Reading a nanobody interface on MoaD, swap by swap

The target was MoaD, a molybdenum cofactor biosynthesis protein from Actinomycetes, and the binder was a nanobody. All structures and binding outcomes here were computed, with none measured in the lab.

Target sequence: MQIRWFAGAAHAAGVTQEDVEQQQEGTVREVLGRLRPGAVTVLERCSFRADGRGVDADAAWPSQAAVVDVLPPFTGG

Starting nanobody: QLQLVESGGGLVQAGGSMRLSCAASRNVEFYVMGWHRQAPGKQRELVAKILFDIMKYADSVKGRFTISRDNTKNTVYLQMNSLKVEDTAVYYCAAYPDPDDSYYWGQGTQVTVSS

Folding the sequences together gives this model.
């Protein structure tokens, strides 16, 4: 599974892309925060996609997805 | 260092169309990319921005302007249709890698809409 981190989320995570094991325990927020502790604060305001479809931060980790996208707030500016 | 170069500006009659291009010096796939404009005596304002496949537009240009990107060419476009005299401005390409950092800016391209 590939995780793609965008803009301010990538800055906080310290990477733009990473490969991870498909099976993870927890919610989308919990898994991503565990993988990248520096992103925990920005993740509170992010939106998420699994294979291009929106998923809630409190949804179970989408273990069947090929790609998870982490998108920072896209308002203002 | 990221460099942005705008092109495609010029003179166009009201009701006309024009496409602006912004060539980036490296991959900008994971950036917020945008177009801003500054009319004489006005503050620079956001026109459109794109992150991945999500687009946002200023109310004054919705339905007339379209932002798009081609990641294989590291290029962002602004298609401007149904142009009005009030669209006359210098148009700047911008990249936003970090919410706490300054934008990277291009040099700008002049768009002049005549009646």
């Amino acid at each position: 599974m590939q995780i793609r981190w965008f803009a301010g989320a990538a800055h906080a995570a310290g990477v733009t892309q990473e490969d991870v094991e498909q099976q993870q325990e927890g919610t989308v927020r919990e898994v991503l925060g565990r993988l990248r502790p520096g992103a925990v604060t920005v993740l509170e305001r992010c939106s998420f996609r699994a294979d291009g479809r929106g998923v809630d931060a409190d949804a179970a980790w989408p273990s069947q997805a090929a790609v998870v996208d982490v998108l920072p707030p896209f308002t203002g500016g | 260092q990221l460099q942005l170069v705008e092109s495609g500006g010029g003179l166009v009659q009201a009701g006309g169309s024009m496409r602006l291009s912004c060539a980036a010096s490296r991959n900008v796939e994971f950036y917020v990319m945008g177009w801003h404009r500054q009319a004489p005596g006005k503050q620079r304002e956001l026109v459109a921005k794109i992150l991945f496949d999500i687009m946002k537009y200023a109310d004054s240009v919705k339905g007339r302007f379209t932002i798009s990107r081609d990641n294989t060419k590291n290029t962002v476009y602004l298609q401007m249709n149904s142009l009005k005299v009030e669209d006359t401005a210098v148009y700047y390409c911008a990249a936003y890698p970090d919410p706490d950092d300054s934008y990277y800016w291009g040099q700008g391209t002049q768009v002049t809409v005549s009646s």

Residues are numbered sequentially along each chain, without an antibody numbering scheme.

The starting design sat on MoaD through its CDR1 and CDR2 regions. In CDR1, Phe30 lay against target Arg4, Phe6, Thr16 and Gln17 and made a backbone-to-backbone hydrogen bond with target Ala7. In CDR2, Leu51 touched target Phe6, Pro72 and Phe74, while binder Phe52 covered target Phe6 and Leu71, and binder Asp53 formed a salt bridge with target Arg49. The nanobody's Val32, Lys49, Ile54 and Lys56 also gathered around Phe74, in the target's C-terminal tail.

Each variant was built on the best design so far, called the reference, and compared with it.

1. Leucine 51 to tyrosine replaced the CDR2 side chain that met target Phe6, Pro72 and Phe74. Predicted affinity decreased sharply. The variant could not be placed on the target with confidence, so its contacts are unknown, but a rigid phenol ring may have been too bulky for this nonpolar spot.

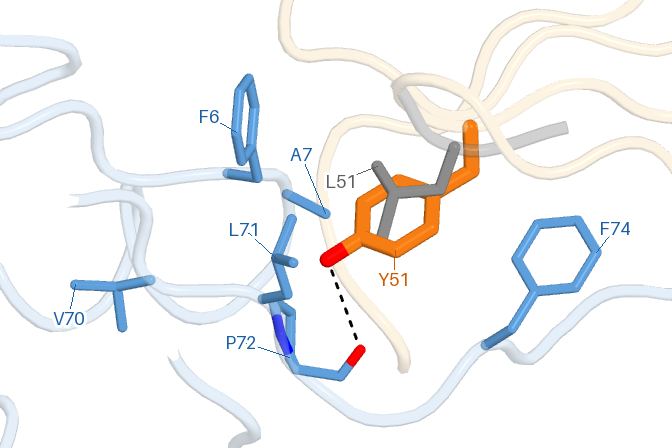
Leucine 51 to tyrosine near target Phe6, Pro72 and Phe74, with the old side chain gray, the new one orange and target residues blue. Throughout, dashed lines are the polar contacts of just the one model drawn; the text follows the consensus of the predictions, so the two can differ.

2. Isoleucine 54 to glutamine and lysine 56 to arginine changed two CDR2 residues that rested on target Phe74. Predicted binding was stronger, and this variant became the reference. Both new side chains still touched that residue, and Arg56 added a hydrogen bond to its backbone. That bond is a plausible explanation, although the swaps came together and neither can take the credit alone.

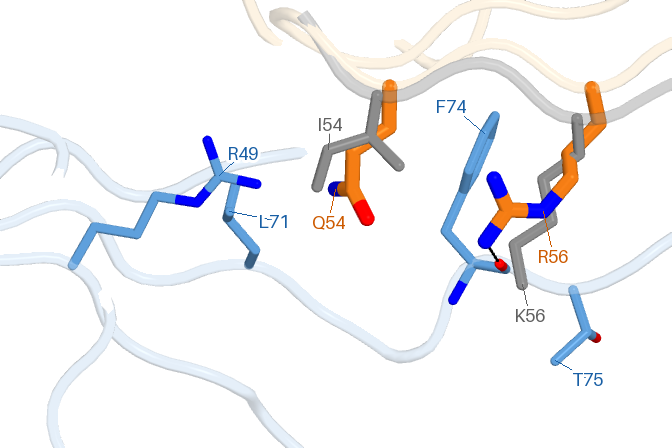
Isoleucine 54 to glutamine and lysine 56 to arginine, with target Arg49, Leu71, Phe74 and Thr75.

3. Glutamine 54 to glutamate put a negative charge on a side chain touching target Phe74. Computed binding went down. Glu54 kept that contact and formed a salt bridge with target Arg49, while binder Asp98 lost its hydrogen bond to target His11. A second acid beside binder Asp53 may have cost more in repulsion and lost hydration than the bridge repaid.

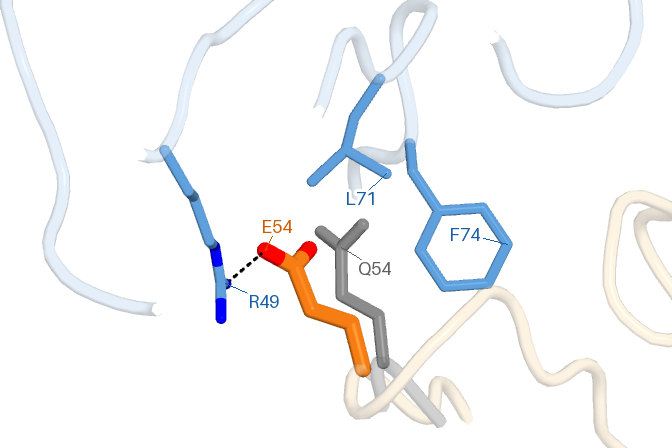
Glutamine 54 to glutamate, with target Arg49, Leu71 and Phe74.

4. Phenylalanine 30 to asparagine was paired with leucine 51 to glutamine. The old ring lay across target Arg4, Phe6, Thr16 and Gln17, and the leucine met target Phe6, Pro72 and Phe74. The result was a large predicted loss, and no reliable model of the complex emerged. Polar amides probably made poor cover for target Phe6 and its surroundings, though either swap could have been responsible.

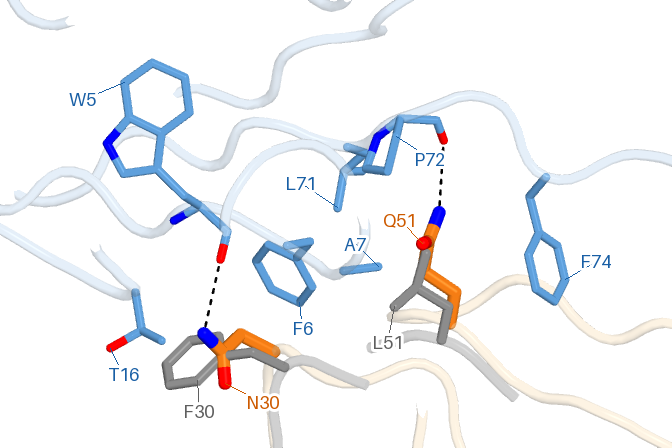
Phenylalanine 30 to asparagine and leucine 51 to glutamine, with target Phe6, Thr16, Pro72 and Phe74.

5. Phenylalanine 52 to leucine trimmed the CDR2 side chain over target Phe6 and Leu71. Predicted affinity increased, and Leu52 joined Gln54 and Arg56 in the reference. The leucine had the same partners as the ring, so the contacts do not explain the gain. Perhaps a smaller, branched group fitted the strand surface more easily.

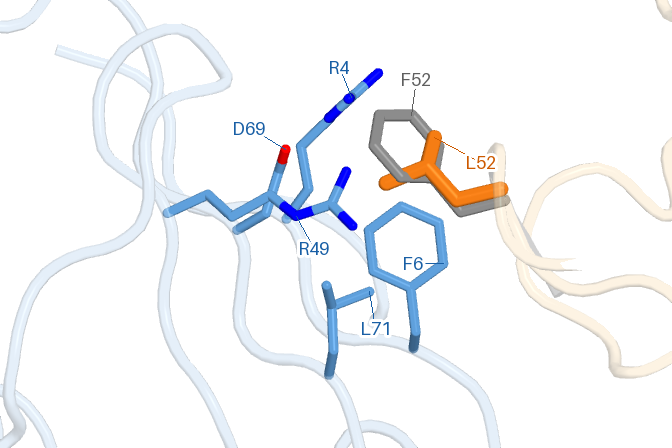
Phenylalanine 52 to leucine, with target Phe6, Asp69 and Leu71.

6. Aspartate 53 to glutamine came with arginine 56 to leucine. The aspartate had paired with target Arg49, while the arginine had touched target Phe74 and Gly76 and hydrogen-bonded to the former's backbone. The combination was predicted to weaken binding. Gln53 found no lasting partner, and Leu56 lay along target Phe74, Thr75 and Gly76 without the hydrogen bond. The extra packing apparently could not replace the lost polar interactions.

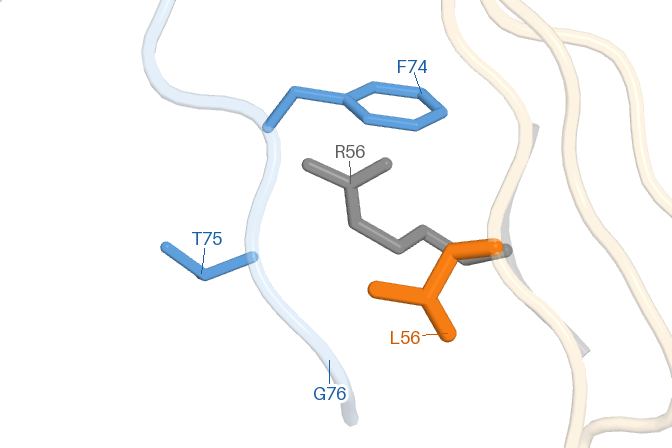
Arginine 56 to leucine, with target Phe74, Thr75 and Gly76.

7. Glutamine 54 to glutamate, at the contact with target Phe74, was tried with binder Leu52 now in place. Predicted binding was weaker. Glu54 again bridged to target Arg49, and new contacts joined binder Leu51 to target Leu71 and binder Pro99 to target His11. This time binder Asp98 lost no hydrogen bond, which points toward the added charge itself as the problem.

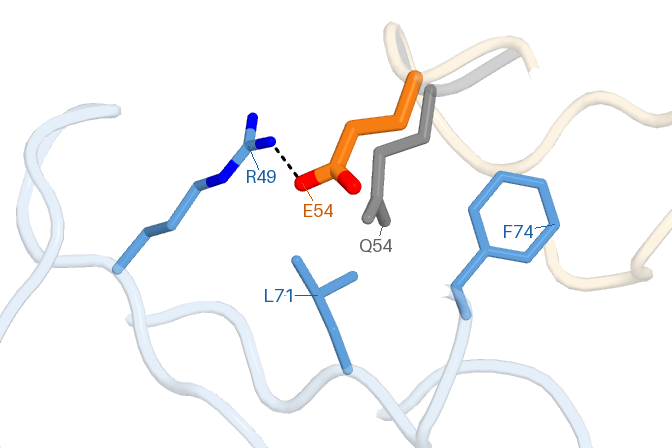
Glutamine 54 to glutamate, beside target Arg49, Leu71 and Phe74.

8. Glutamine 54 to glutamate and arginine 56 to glutamate made two neighbors of target Phe74 acidic. The arginine had also bonded to that residue's backbone and reached target Gly76. Computed binding went down steeply. Both glutamates touched target Phe74, and Glu54 bridged to target Arg49, but Glu56 kept neither of the arginine's other interactions. Since this loss exceeded that of variant 7, the swap at 56 likely added harm: glutamate cannot normally donate a hydrogen bond, and it crowded more negative charge into CDR2.

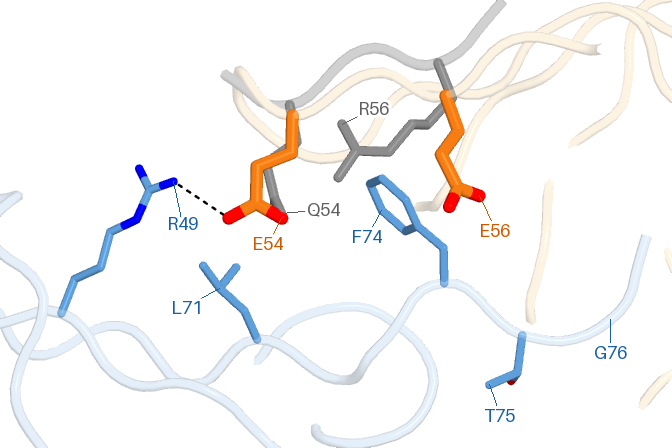
Glutamine 54 and arginine 56 each changed to glutamate, with target Arg49, Phe74 and Gly76.

9. Aspartate 53 to tyrosine exchanged the salt-bridge partner of target Arg49 for an aromatic ring. Predicted affinity decreased. Tyr53 made no stable contact, although binder Leu51 now reached target Leu71 and binder Leu52 reached target Asp69. As a lone swap, this gave the clearest sign that the charge pair was useful.

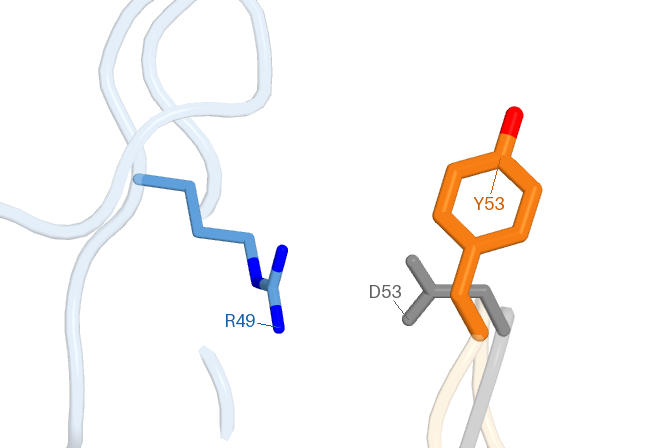
Aspartate 53 to tyrosine, with target Arg49.

10. Proline 99 to leucine altered a CDR3 residue that only grazed target Gly8. Predicted binding was essentially unchanged, and the proline stayed. Leu99 brushed target His11, while binder Asp98 stopped packing against that histidine. The position seemed too peripheral for a larger nonpolar group to matter.

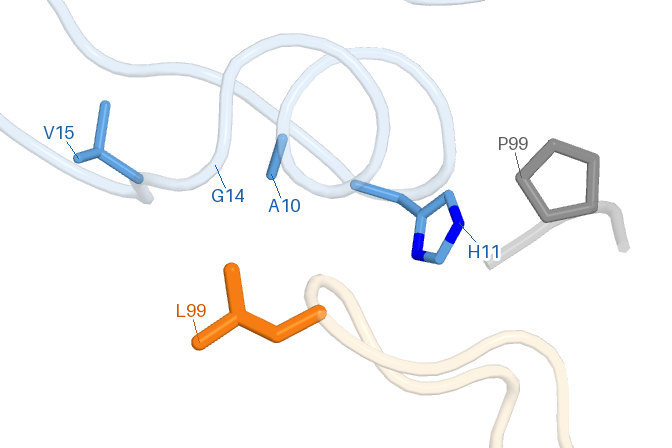
Proline 99 to leucine near target Ala10, His11, Gly14 and Val15, with the old binder overlaid on the new pose.

11. Isoleucine 50 to threonine changed a CDR2 residue in faint contact with target Phe74. Computed binding held about level, so the reference was kept. Thr50 was just as marginal, and binder Asp98 lost its packing on target His11. Unlike its neighbor at 51, this side chain probably contributed little to the interface.

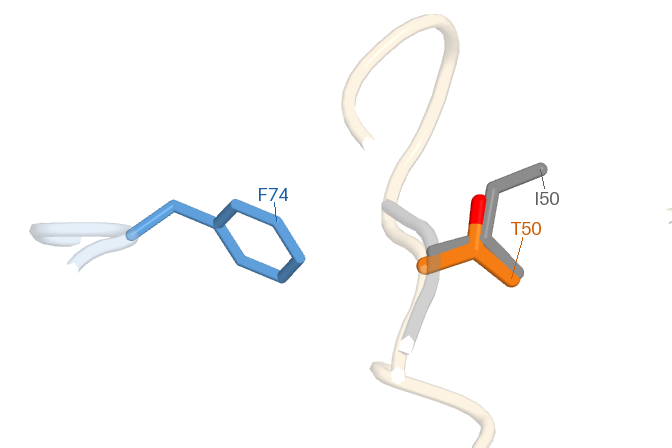
Isoleucine 50 to threonine, with target Phe74.

12. Aspartate 53 to glutamate lengthened the partner of target Arg49, and aspartate 98 to threonine replaced a CDR3 residue that touched and hydrogen-bonded to target His11. Together they gave a predicted loss. Glu53 kept the salt bridge, while Thr98 lay against target Gly8 and His11 without the hydrogen bond. The longer acid may have had poorer geometry, or threonine may have suited CDR3 less well; the effects could not be separated.

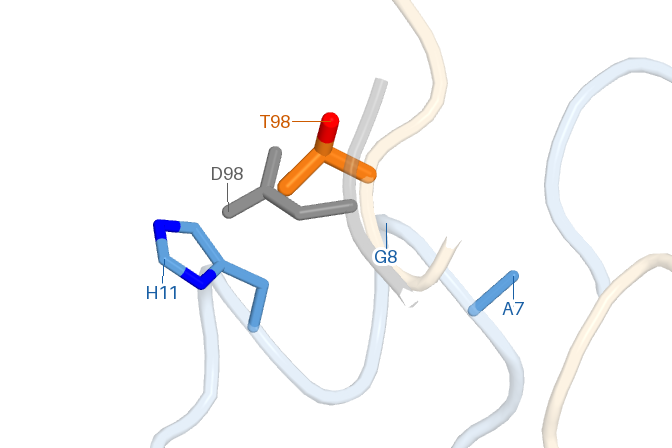
Aspartate 98 to threonine, with target Ala7, Gly8 and His11.

13. Proline 99 to glutamine offered a flexible polar group where the proline had skimmed target Gly8. Predicted affinity stayed about the same, and the swap was not kept. Gln99 settled against target His11, but a contact at the rim may have gained only about as much as it cost in flexibility and hydration.

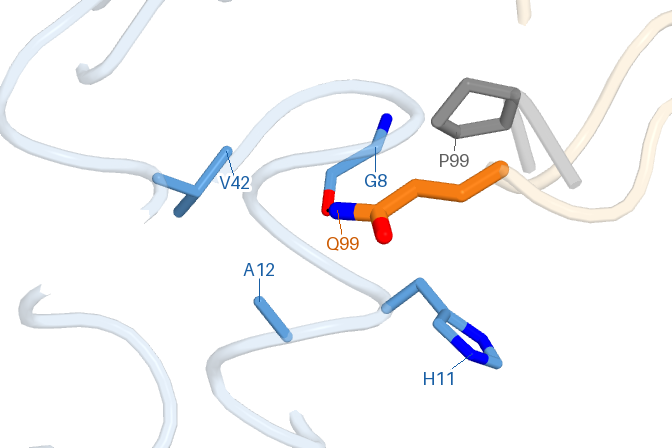
Proline 99 to glutamine, with target Gly8, His11, Ala12 and Val42.

14. Valine 32 to tyrosine enlarged a CDR1 residue touching target Phe74. The swap was predicted to weaken binding. Yet Tyr32 contacted target Ala7, Pro72 and Phe74 and hydrogen-bonded to the backbone of target Pro73. These richer contacts do not account for the loss, though the ring may have crowded a space that valine filled comfortably.

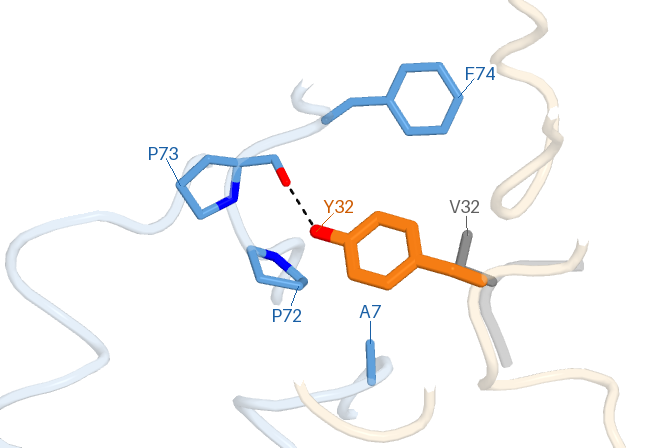
Valine 32 to tyrosine, with target Ala7, Pro72, Pro73 and Phe74.

15. Aspartate 98 to histidine replaced the acid that lay against target His11 and hydrogen-bonded to it. Computed binding went up, and His98 entered the reference. The new side chain hardly reached target His11, but binder Pro97 now packed against target Ala7 and His11, and binder Leu51 also met target Ala7. The benefit was probably indirect, with the swap letting other residues sit closer.

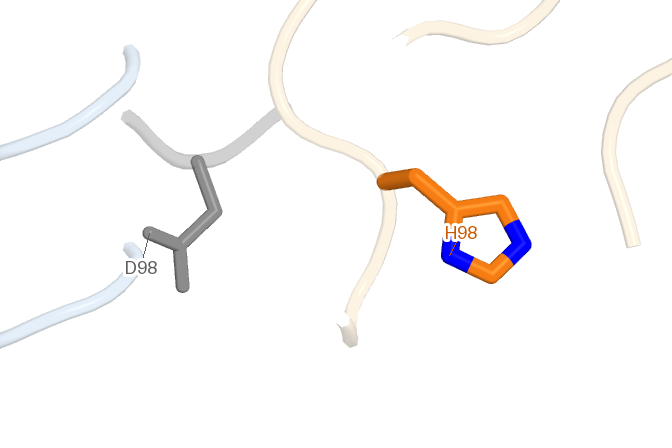
Aspartate 98 to histidine, with the old binder overlaid on the new pose and no target residue near enough to draw.

16. Phenylalanine 30 to tyrosine was combined with lysine 49 to alanine. The ring had covered target Arg4, Phe6, Thr16 and Gln17, and the binder's lysine had touched target Phe74 and bonded to the backbone of target Thr75. Predicted binding was weaker. Tyr30 kept most contacts but traded packing on target Gln17 for a hydrogen bond, and Ala49 still touched target Phe74 but lost the backbone bond. Binder Leu46 and Tyr103 picked up target Gly76 and Gly77, respectively. A shifted target tail or the added hydroxyl could each have been the cause.

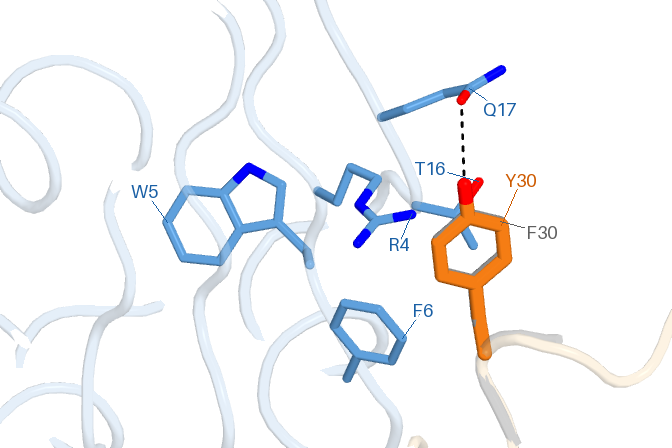
Phenylalanine 30 to tyrosine, with target Arg4, Phe6, Thr16 and Gln17.

17. Proline 97 to leucine changed the CDR3 residue resting on target Ala7 and His11. There was no clear predicted gain or loss, and the proline remained. Leu97 kept target Ala7 and made a backbone-to-backbone hydrogen bond with target Gly8, while binder His98 and Asp101 took over contact with target His11. The loop seemed to have traded one arrangement for a comparable one.

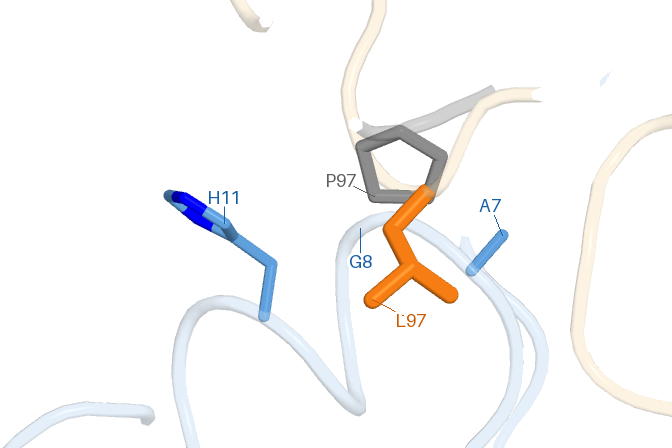
Proline 97 to leucine, with target Ala7, Gly8 and His11.

18. Glutamine 54 to glutamate, still next to target Phe74, was made in the reference carrying His98. Predicted affinity decreased. Glu54 kept its packing and paired with target Arg49, while binder Leu51 lost touch with target Ala7. The side effects differed across three backgrounds but the outcome did not, suggesting that an acid was a poor fit here.

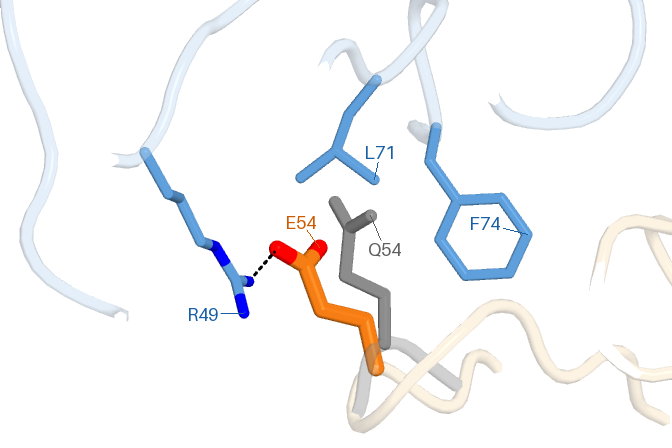
Glutamine 54 to glutamate, near target Arg49, Leu71 and Phe74.

The best design overall was variant 15, with much stronger predicted binding than the start. It carried phenylalanine 52 to leucine, isoleucine 54 to glutamine, lysine 56 to arginine and aspartate 98 to histidine. Its interface was modelled with confidence and also included a salt bridge from binder Glu29 to target Arg4.

Final nanobody: QLQLVESGGGLVQAGGSMRLSCAASRNVEFYVMGWHRQAPGKQRELVAKILLDQMRYADSVKGRFTISRDNTKNTVYLQMNSLKVEDTAVYYCAAYPHPDDSYYWGQGTQVTVSS

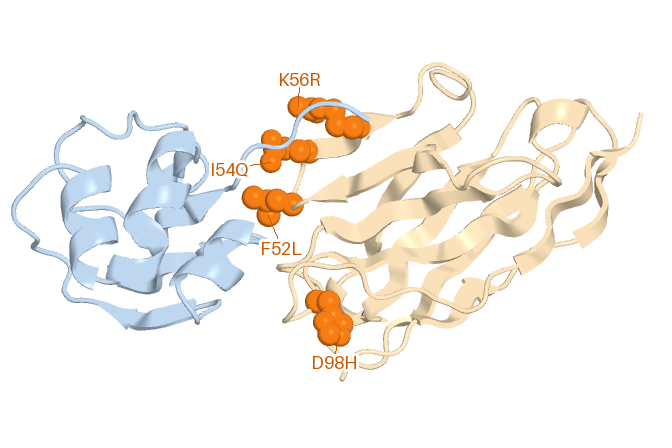
The final complex, with the target pale blue, the nanobody pale orange and side chains that differ from the start as orange spheres.

For this target, the predictions favored well-fitted nonpolar cover over MoaD's Phe6, Leu71, Pro72 and Phe74. On the binder, that meant phenylalanine at 30, a small valine at 32 and leucines at 51 and 52. Around that core, they favored binder Asp53 facing target Arg49, a neutral glutamine at binder position 54, and long hydrogen-bond donors, binder Lys49 and Arg56, reaching the backbone of the target's tail. The evidence for binder positions 30, 49 and 56 came only from paired swaps. In CDR3, histidine was preferred to aspartate at 98, while positions 97 and 99, like 50 in CDR2, tolerated the swaps tried.

The predictions argued against aromatic bulk at binder positions 32, 51 and 52, against making 30 and 51 polar together, and against removing the acid at 53. They also disfavored glutamate at 54, especially with another at 56, even though it added a salt bridge.